# Antibody Fv substitutions against an H-type small acid-soluble spore protein

The target was an H-type small acid-soluble spore protein from Sporomusaceae.

Target sequence: MQQNRAAEIISSSFNFEVTWHGKPVWIESVNKVQNRAEIVILGSQDKCDVPIEELEETGNFESMVD

Starting Fv, numbered sequentially along each chain: VH: EVQLVESGGGLVQPGGSLRLSCAASGFTLSGKTIHWVRQAPGKGLEWVASIWAKYNILSYADSVKGRFTISADTSKNTAYLQMNSLRAEDTAVYYCARDSLGPRYSGRPNMHLGYWGQGTLVTVSS VL: DIQMTQSPSSLSASVGDRVTITCRASQSIGYNLAWYQQKPGKAPKLLIYSADILKSGVPSRFSGSRSGTDFTLTISSLQPEDFATYYCQQGDSALLTATFGQGTKVEIK

All structures and outcomes below came from computational prediction, not measurement, and real binding may differ.

## CDR-H3 and CDR-L3

Step 1 combined VH L101F + VL L95Q. VH L101 had grazed target N15 and E62 to V65, while VL L95 lay against target S44 and Q45. The variant was predicted to be about as able to bind as the starting design. F101 rested on target M64 and Q95 hydrogen-bonded to target Q45, but VL K55 lost its salt bridge to target D66. Gains and losses may have cancelled.

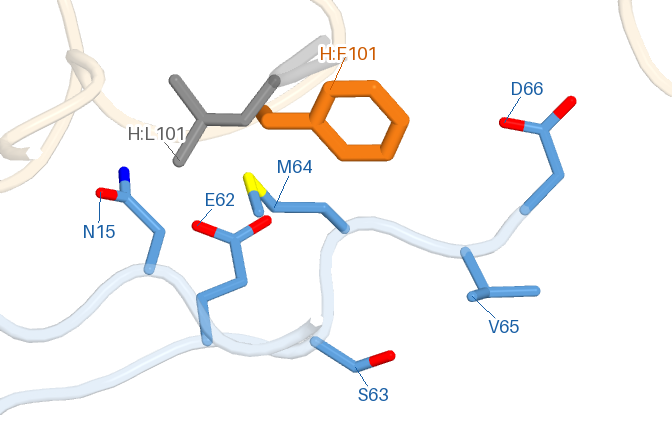
VH L101F near target N15 and E62 to D66, with the old side chain gray, the new one orange and target residues blue. The close-ups each come from a single predicted structure, whose polar contacts are dashed; some don't hold up in repeat predictions, and the text doesn't count them.

Step 2 made VL L95D, replacing the leucine beside target S44 and Q45. The modelled grip stayed about the same, and the starting design was kept. Aspartate also hydrogen-bonded to Q45, suggesting that this polar loop accepted either kind of contact.

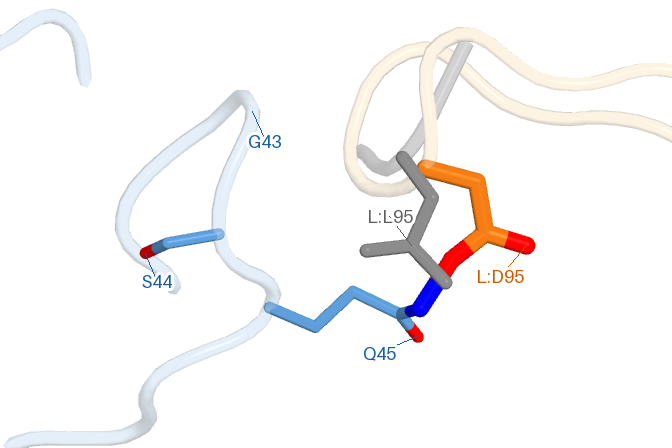
VL L95D beside target G43, S44 and Q45.

## CDR-H2 and the surrounding loops

Step 3 introduced VH Y55H. The tyrosine had hydrogen-bonded to target E17 and lain against E17 and P24. The complex was expected to form less readily, and the substitution was dropped. No reliable binding arrangement emerged, perhaps because the shorter histidine could not both cover the proline and reach the carboxylate.

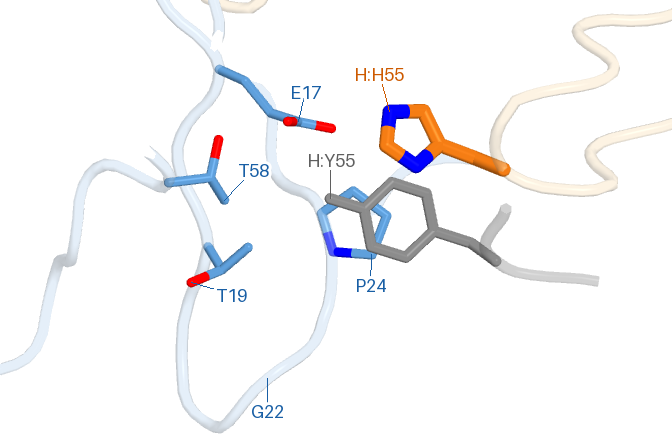
VH Y55H with target E17, T19 and P24.

Step 4 paired VH R104W + G107Y in CDR-H3, where R104 had contacted target M64 and G107 had made a backbone hydrogen bond to target W26. The pair left the computed interaction essentially unchanged and was not retained. W104 lay along target N15, F16, E17 and E62, hydrogen-bonding to N15 and E17, while Y107 met M64. The loop apparently traded one set of contacts for a comparable one.

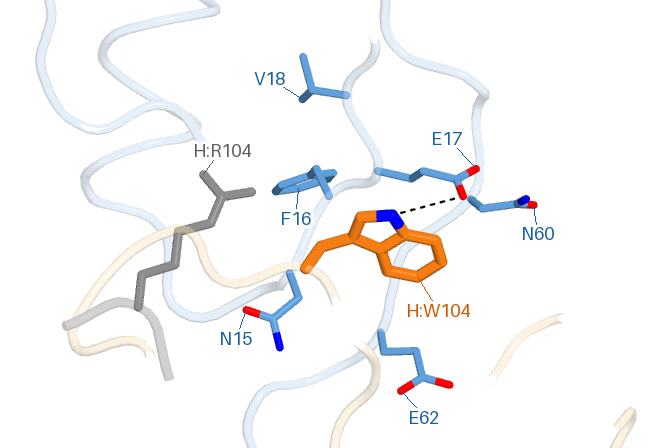
VH R104W near target N15 to E17 and E62, with the old binder superposed on the new pose.

Step 5 tested VH Y55S, removing the ring that met target E17 and P24. This was a predicted loss for binding and was discarded. The binder's placement became uncertain. Serine kept a hydroxyl, but probably lacked the length and surface to use it as tyrosine had.

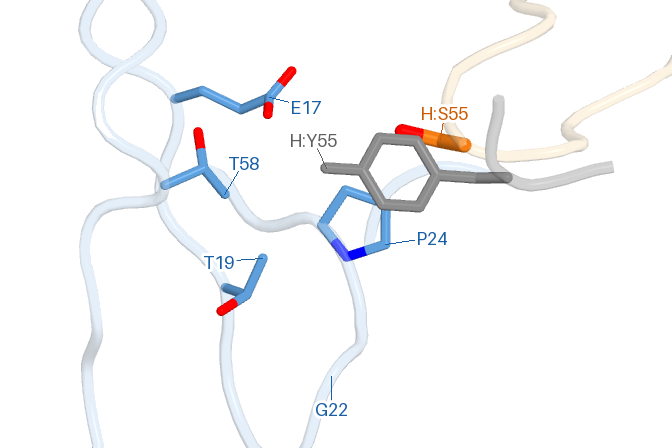
VH Y55S near target E17 and P24.

Step 6 joined VH Y55I + VL L95Y, altering the contacts with target E17 and P24 and with target S44 and Q45. The variant was predicted to be less able to bind and was set aside. Neither residue could be placed reliably. Isoleucine's inability to hydrogen-bond to E17 was a plausible cause, although a contribution from VL Y95 could not be excluded.

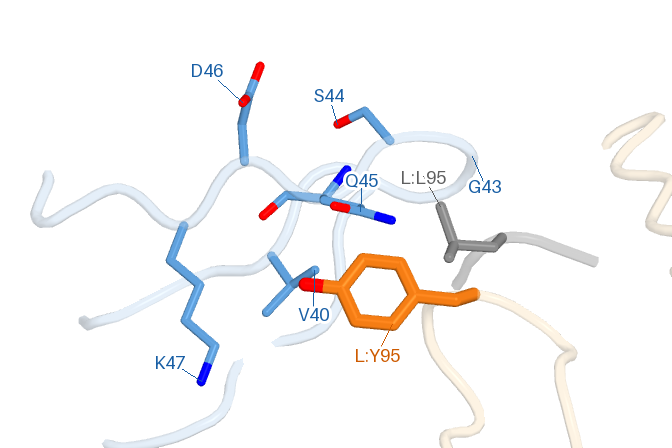
VL L95Y beside target G43 to K47.

Step 7 made VH W52S + Y55D. Both aromatic residues had rested on target P24, with W52 also touching L42 and Y55 bonding to E17. The modelled grip was far worse, so the starting design remained. No dependable pose was found. The pair removed much nonpolar surface and may have set an acid against E17, but these effects could not be separated.

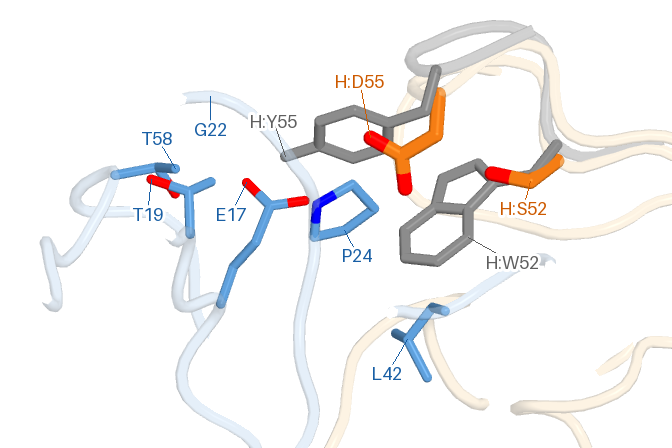
VH W52S + Y55D near target E17, P24 and L42, with the variant superposed on the earlier pose.

Step 8 applied VH L101Q to the leucine that skimmed target N15 and E62 to V65. The complex was expected to form about as readily, and the substitution was not kept. Glutamine settled against target M64, while VL K55 again lost target D66. As in step 1, this may have been an even exchange.

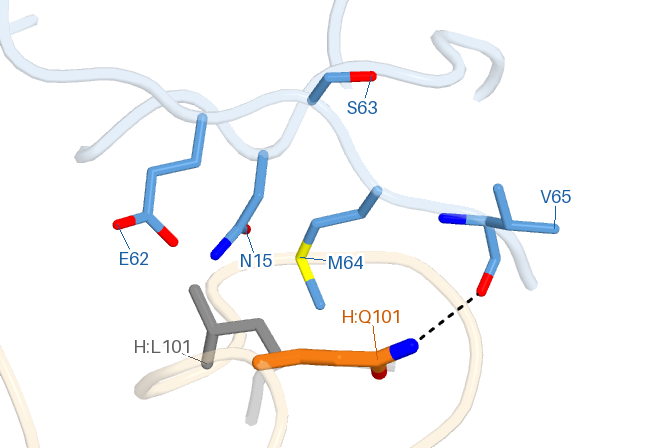
VH L101Q with target N15 and E62 to V65.

Step 9 combined VH K54Q + G107E, at a salt bridge to target E17 and a backbone hydrogen bond to target W26. The computed interaction hardly changed, and the starting design stood. Q54 only brushed E17, and E107 lay against target E28. VH I57 gained target P24, and VH R104 reached target I10 and the I27 backbone, possibly offsetting the lost bonds.

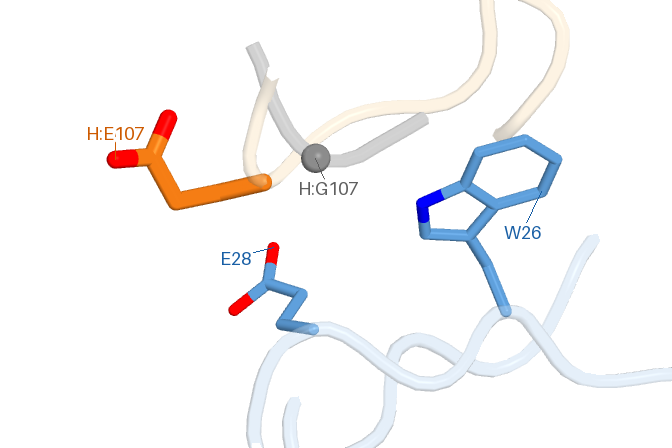
VH G107E beside target W26 and E28.

## CDR-H3 and nearby VH and VL positions

Step 10 introduced VH G31S + R108K, at positions without persistent target contact. The pair was a predicted gain for binding and became the best design so far. S31 stayed clear of the target, whereas K108 formed a salt bridge with target E28, despite the like charge of target K47 nearby. VH Y55, P103 and R104 gained target T19, M64 and I10, respectively. The lysine offered the more direct explanation, but was not tested alone.

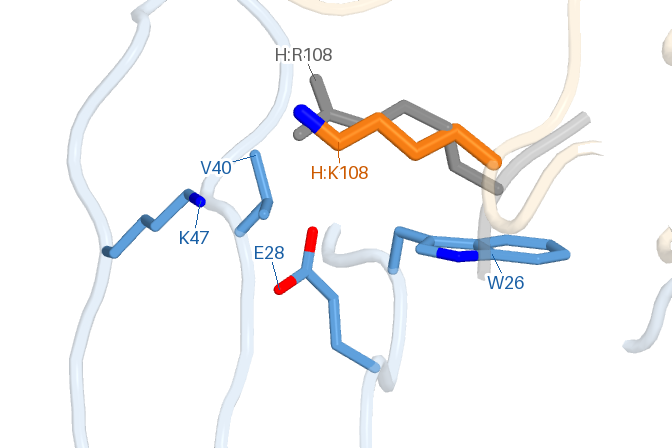
VH R108K among target W26, E28, V40 and K47.

Step 11 tried VH L101I + R104W on that design, in which L101 touched target N15 and R104 spanned target I10, W26 and M64. The variant was predicted to be less able to bind and was dropped. I101 made only glancing contacts, and W104 rested on N15 alone. Tryptophan had been tolerated in step 4, so its effect probably depended on the surrounding loop.

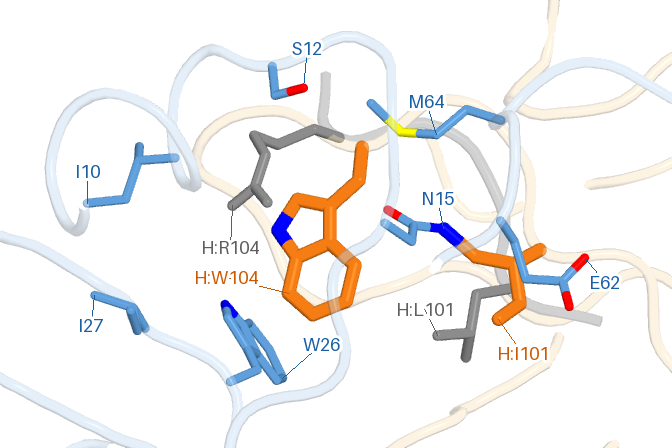
VH L101I + R104W near target I10, N15, W26 and M64.

Step 12 made VH S31G + G114S, restoring the original residue 31; neither position had been in steady contact with the target. The modelled grip was far better, and this became the best design so far. S114 and VH H112 both hydrogen-bonded to target D66, while VH I57 gained target L42 and VH L101 gained M64. The added hydroxyl plausibly helped secure the target's acidic end, although the reversion's share was unknown.

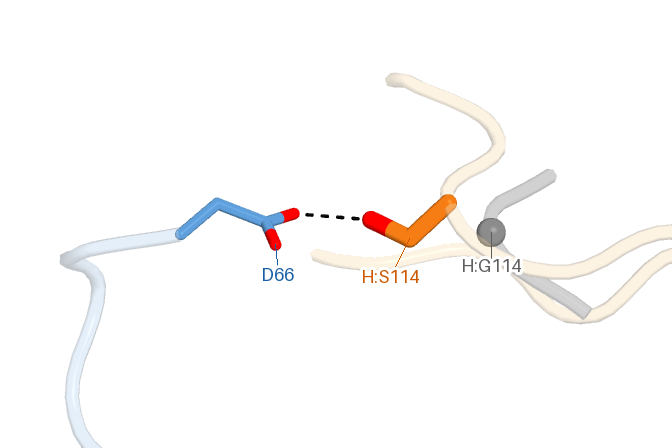
VH G114S beside target D66.

Step 13 paired VH H112Y + VL K55Q, replacing a hydrogen bond and a salt bridge to target D66. The complex was expected to form less readily, and the pair was discarded. Y112 merely grazed M64 and D66, Q55 had no lasting contact, and VH S114 lost its bond too. VH L101 also left target N15 and M64. The polar groups around D66 may therefore have supported one another.

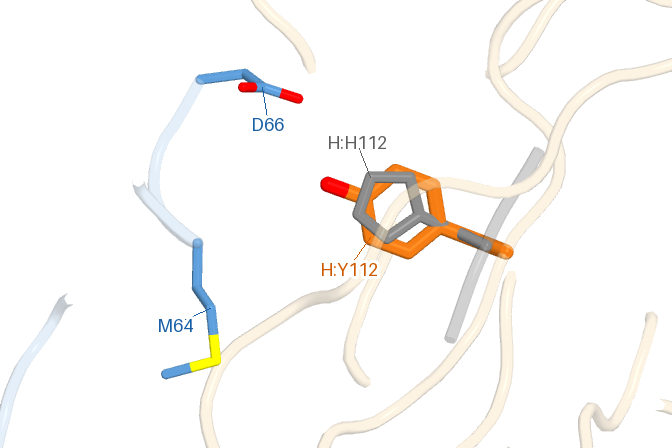
VH H112Y near target M64 and D66.

## CDR-H2, CDR-H1 and CDR-H3

Step 14 tested VH N56G, at a CDR-H2 position with no sustained target contact. It left the computed interaction about the same and was not adopted. Glycine likewise made no contact, consistent with a side chain that contributed little.

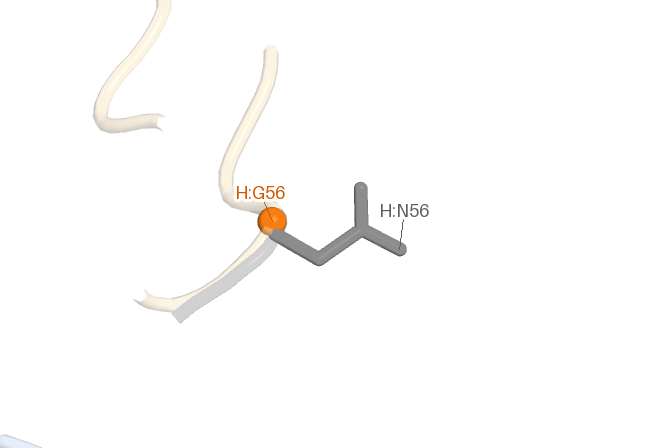
VH N56G, with no target residue close enough to be shown.

Step 15 combined VH K32R + G107A. K32 had formed a salt bridge with target E62, and G107 had brushed target I27 and E28. The pair was a predicted loss for binding and was not kept. R32 preserved the bridge, and A107 touched E28 and bonded through its backbone to target W26. However, VH I57, K108 and S114 lost contacts with target L42, W26 and D66, respectively, suggesting that shifts elsewhere outweighed the local gains.

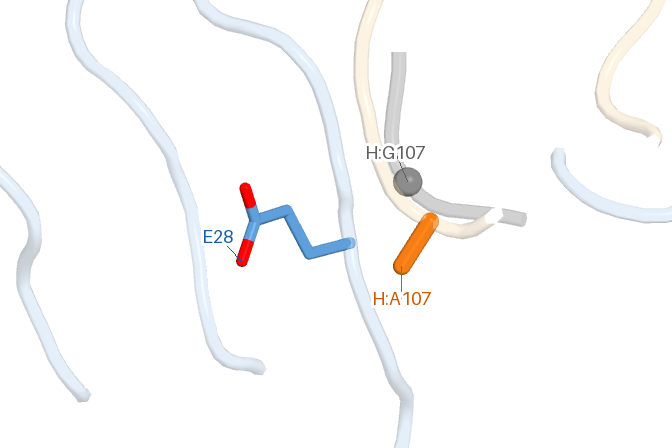
VH G107A beside target E28.

Step 16 made VH L101Q + P103F. L101 now lay against target N15, W26 and M64, and P103 skimmed M64. The variant was predicted to be far less able to bind and was dropped. Q101 had only a backbone hydrogen bond to N15, while F103 covered N15 and M64. VH R104 lost target I10, and VL S56 and S93 lost bonds to target D66 and W26. Since L101Q had been neutral earlier, either the leucine had become more important or replacing the proline had reshaped the loop.

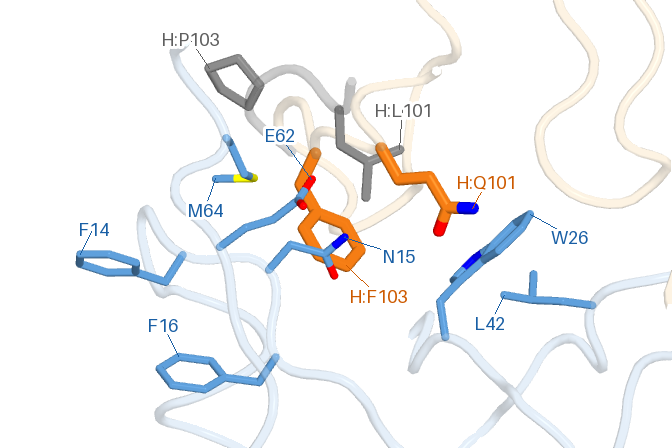
VH L101Q + P103F near target N15, W26 and M64.

Step 17 introduced VH R104T, where arginine had touched target I10 and hydrogen-bonded to the target I27 backbone. The modelled grip was far worse, and arginine was retained. Threonine only grazed target M64, VH L101 lost W26 and M64, and VH H112 lost D66. A regained salt bridge between VH K108 and target E28 did not compensate. Threonine was probably too short to anchor the loop.

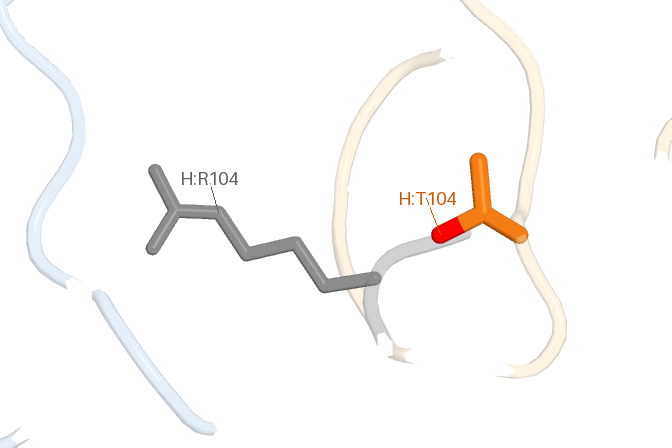
VH R104T, with the old binder superposed on the new pose and no target residue close enough to be shown.

Step 18 applied VH D99Q to a CDR-H3 residue without steady target contact. The complex was expected to form more readily, and the substitution was carried forward. Glutamine made no steady contact either, so contacts did not explain the gain. Removing a negative charge may have suited this acidic target.

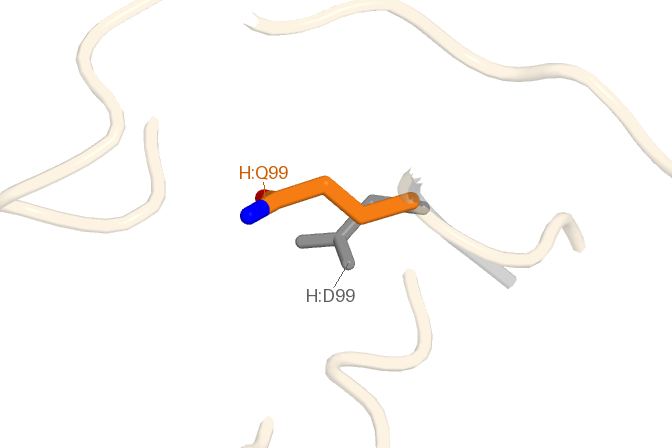
VH D99Q, with no target residue close enough to be shown.

## The resulting interface

The best design overall carried VH D99Q + R108K + G114S. It was predicted to bind far better than the starting Fv, with a confidently modelled interface.

Final Fv: VH: EVQLVESGGGLVQPGGSLRLSCAASGFTLSGKTIHWVRQAPGKGLEWVASIWAKYNILSYADSVKGRFTISADTSKNTAYLQMNSLRAEDTAVYYCARQSLGPRYSGKPNMHLSYWGQGTLVTVSS VL: DIQMTQSPSSLSASVGDRVTITCRASQSIGYNLAWYQQKPGKAPKLLIYSADILKSGVPSRFSGSRSGTDFTLTISSLQPEDFATYYCQQGDSALLTATFGQGTKVEIK

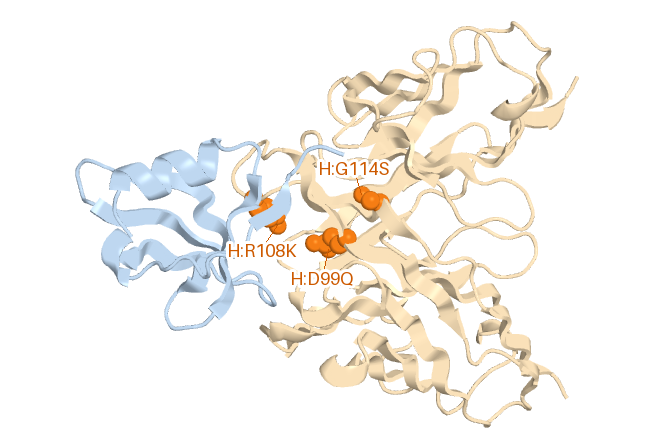
The final complex, with the target pale blue, the binder pale orange and side chains differing from the start as orange spheres.

The predictions favored aromatic and aliphatic cover over target P24 and L42 from VH W52, Y55 and I57, with the tyrosine also bonding to target E17. In CDR-H3, they favored the long VH R104 reaching target I10, and VH L101 and P109 against target W26 and M64. VH K108 ended up against W26 rather than paired with E28, and VL S93 hydrogen-bonded to W26.

The target's acids were met by complementary groups: VH K32 at E62, VH K54 at E17, and hydrogen bonds from VH H112, VH S114, VL Y49 and VL S56 at D66. Neutral glutamine was preferred to aspartate at VH 99, while VL 95 and VH 56 tolerated some change.

The predictions argued against replacing VH Y55 with smaller residues or shortening VH R104. Paired substitutions that disturbed the packing of CDR-H3 or the bonds around target D66 were also disfavored, even when they added local contacts.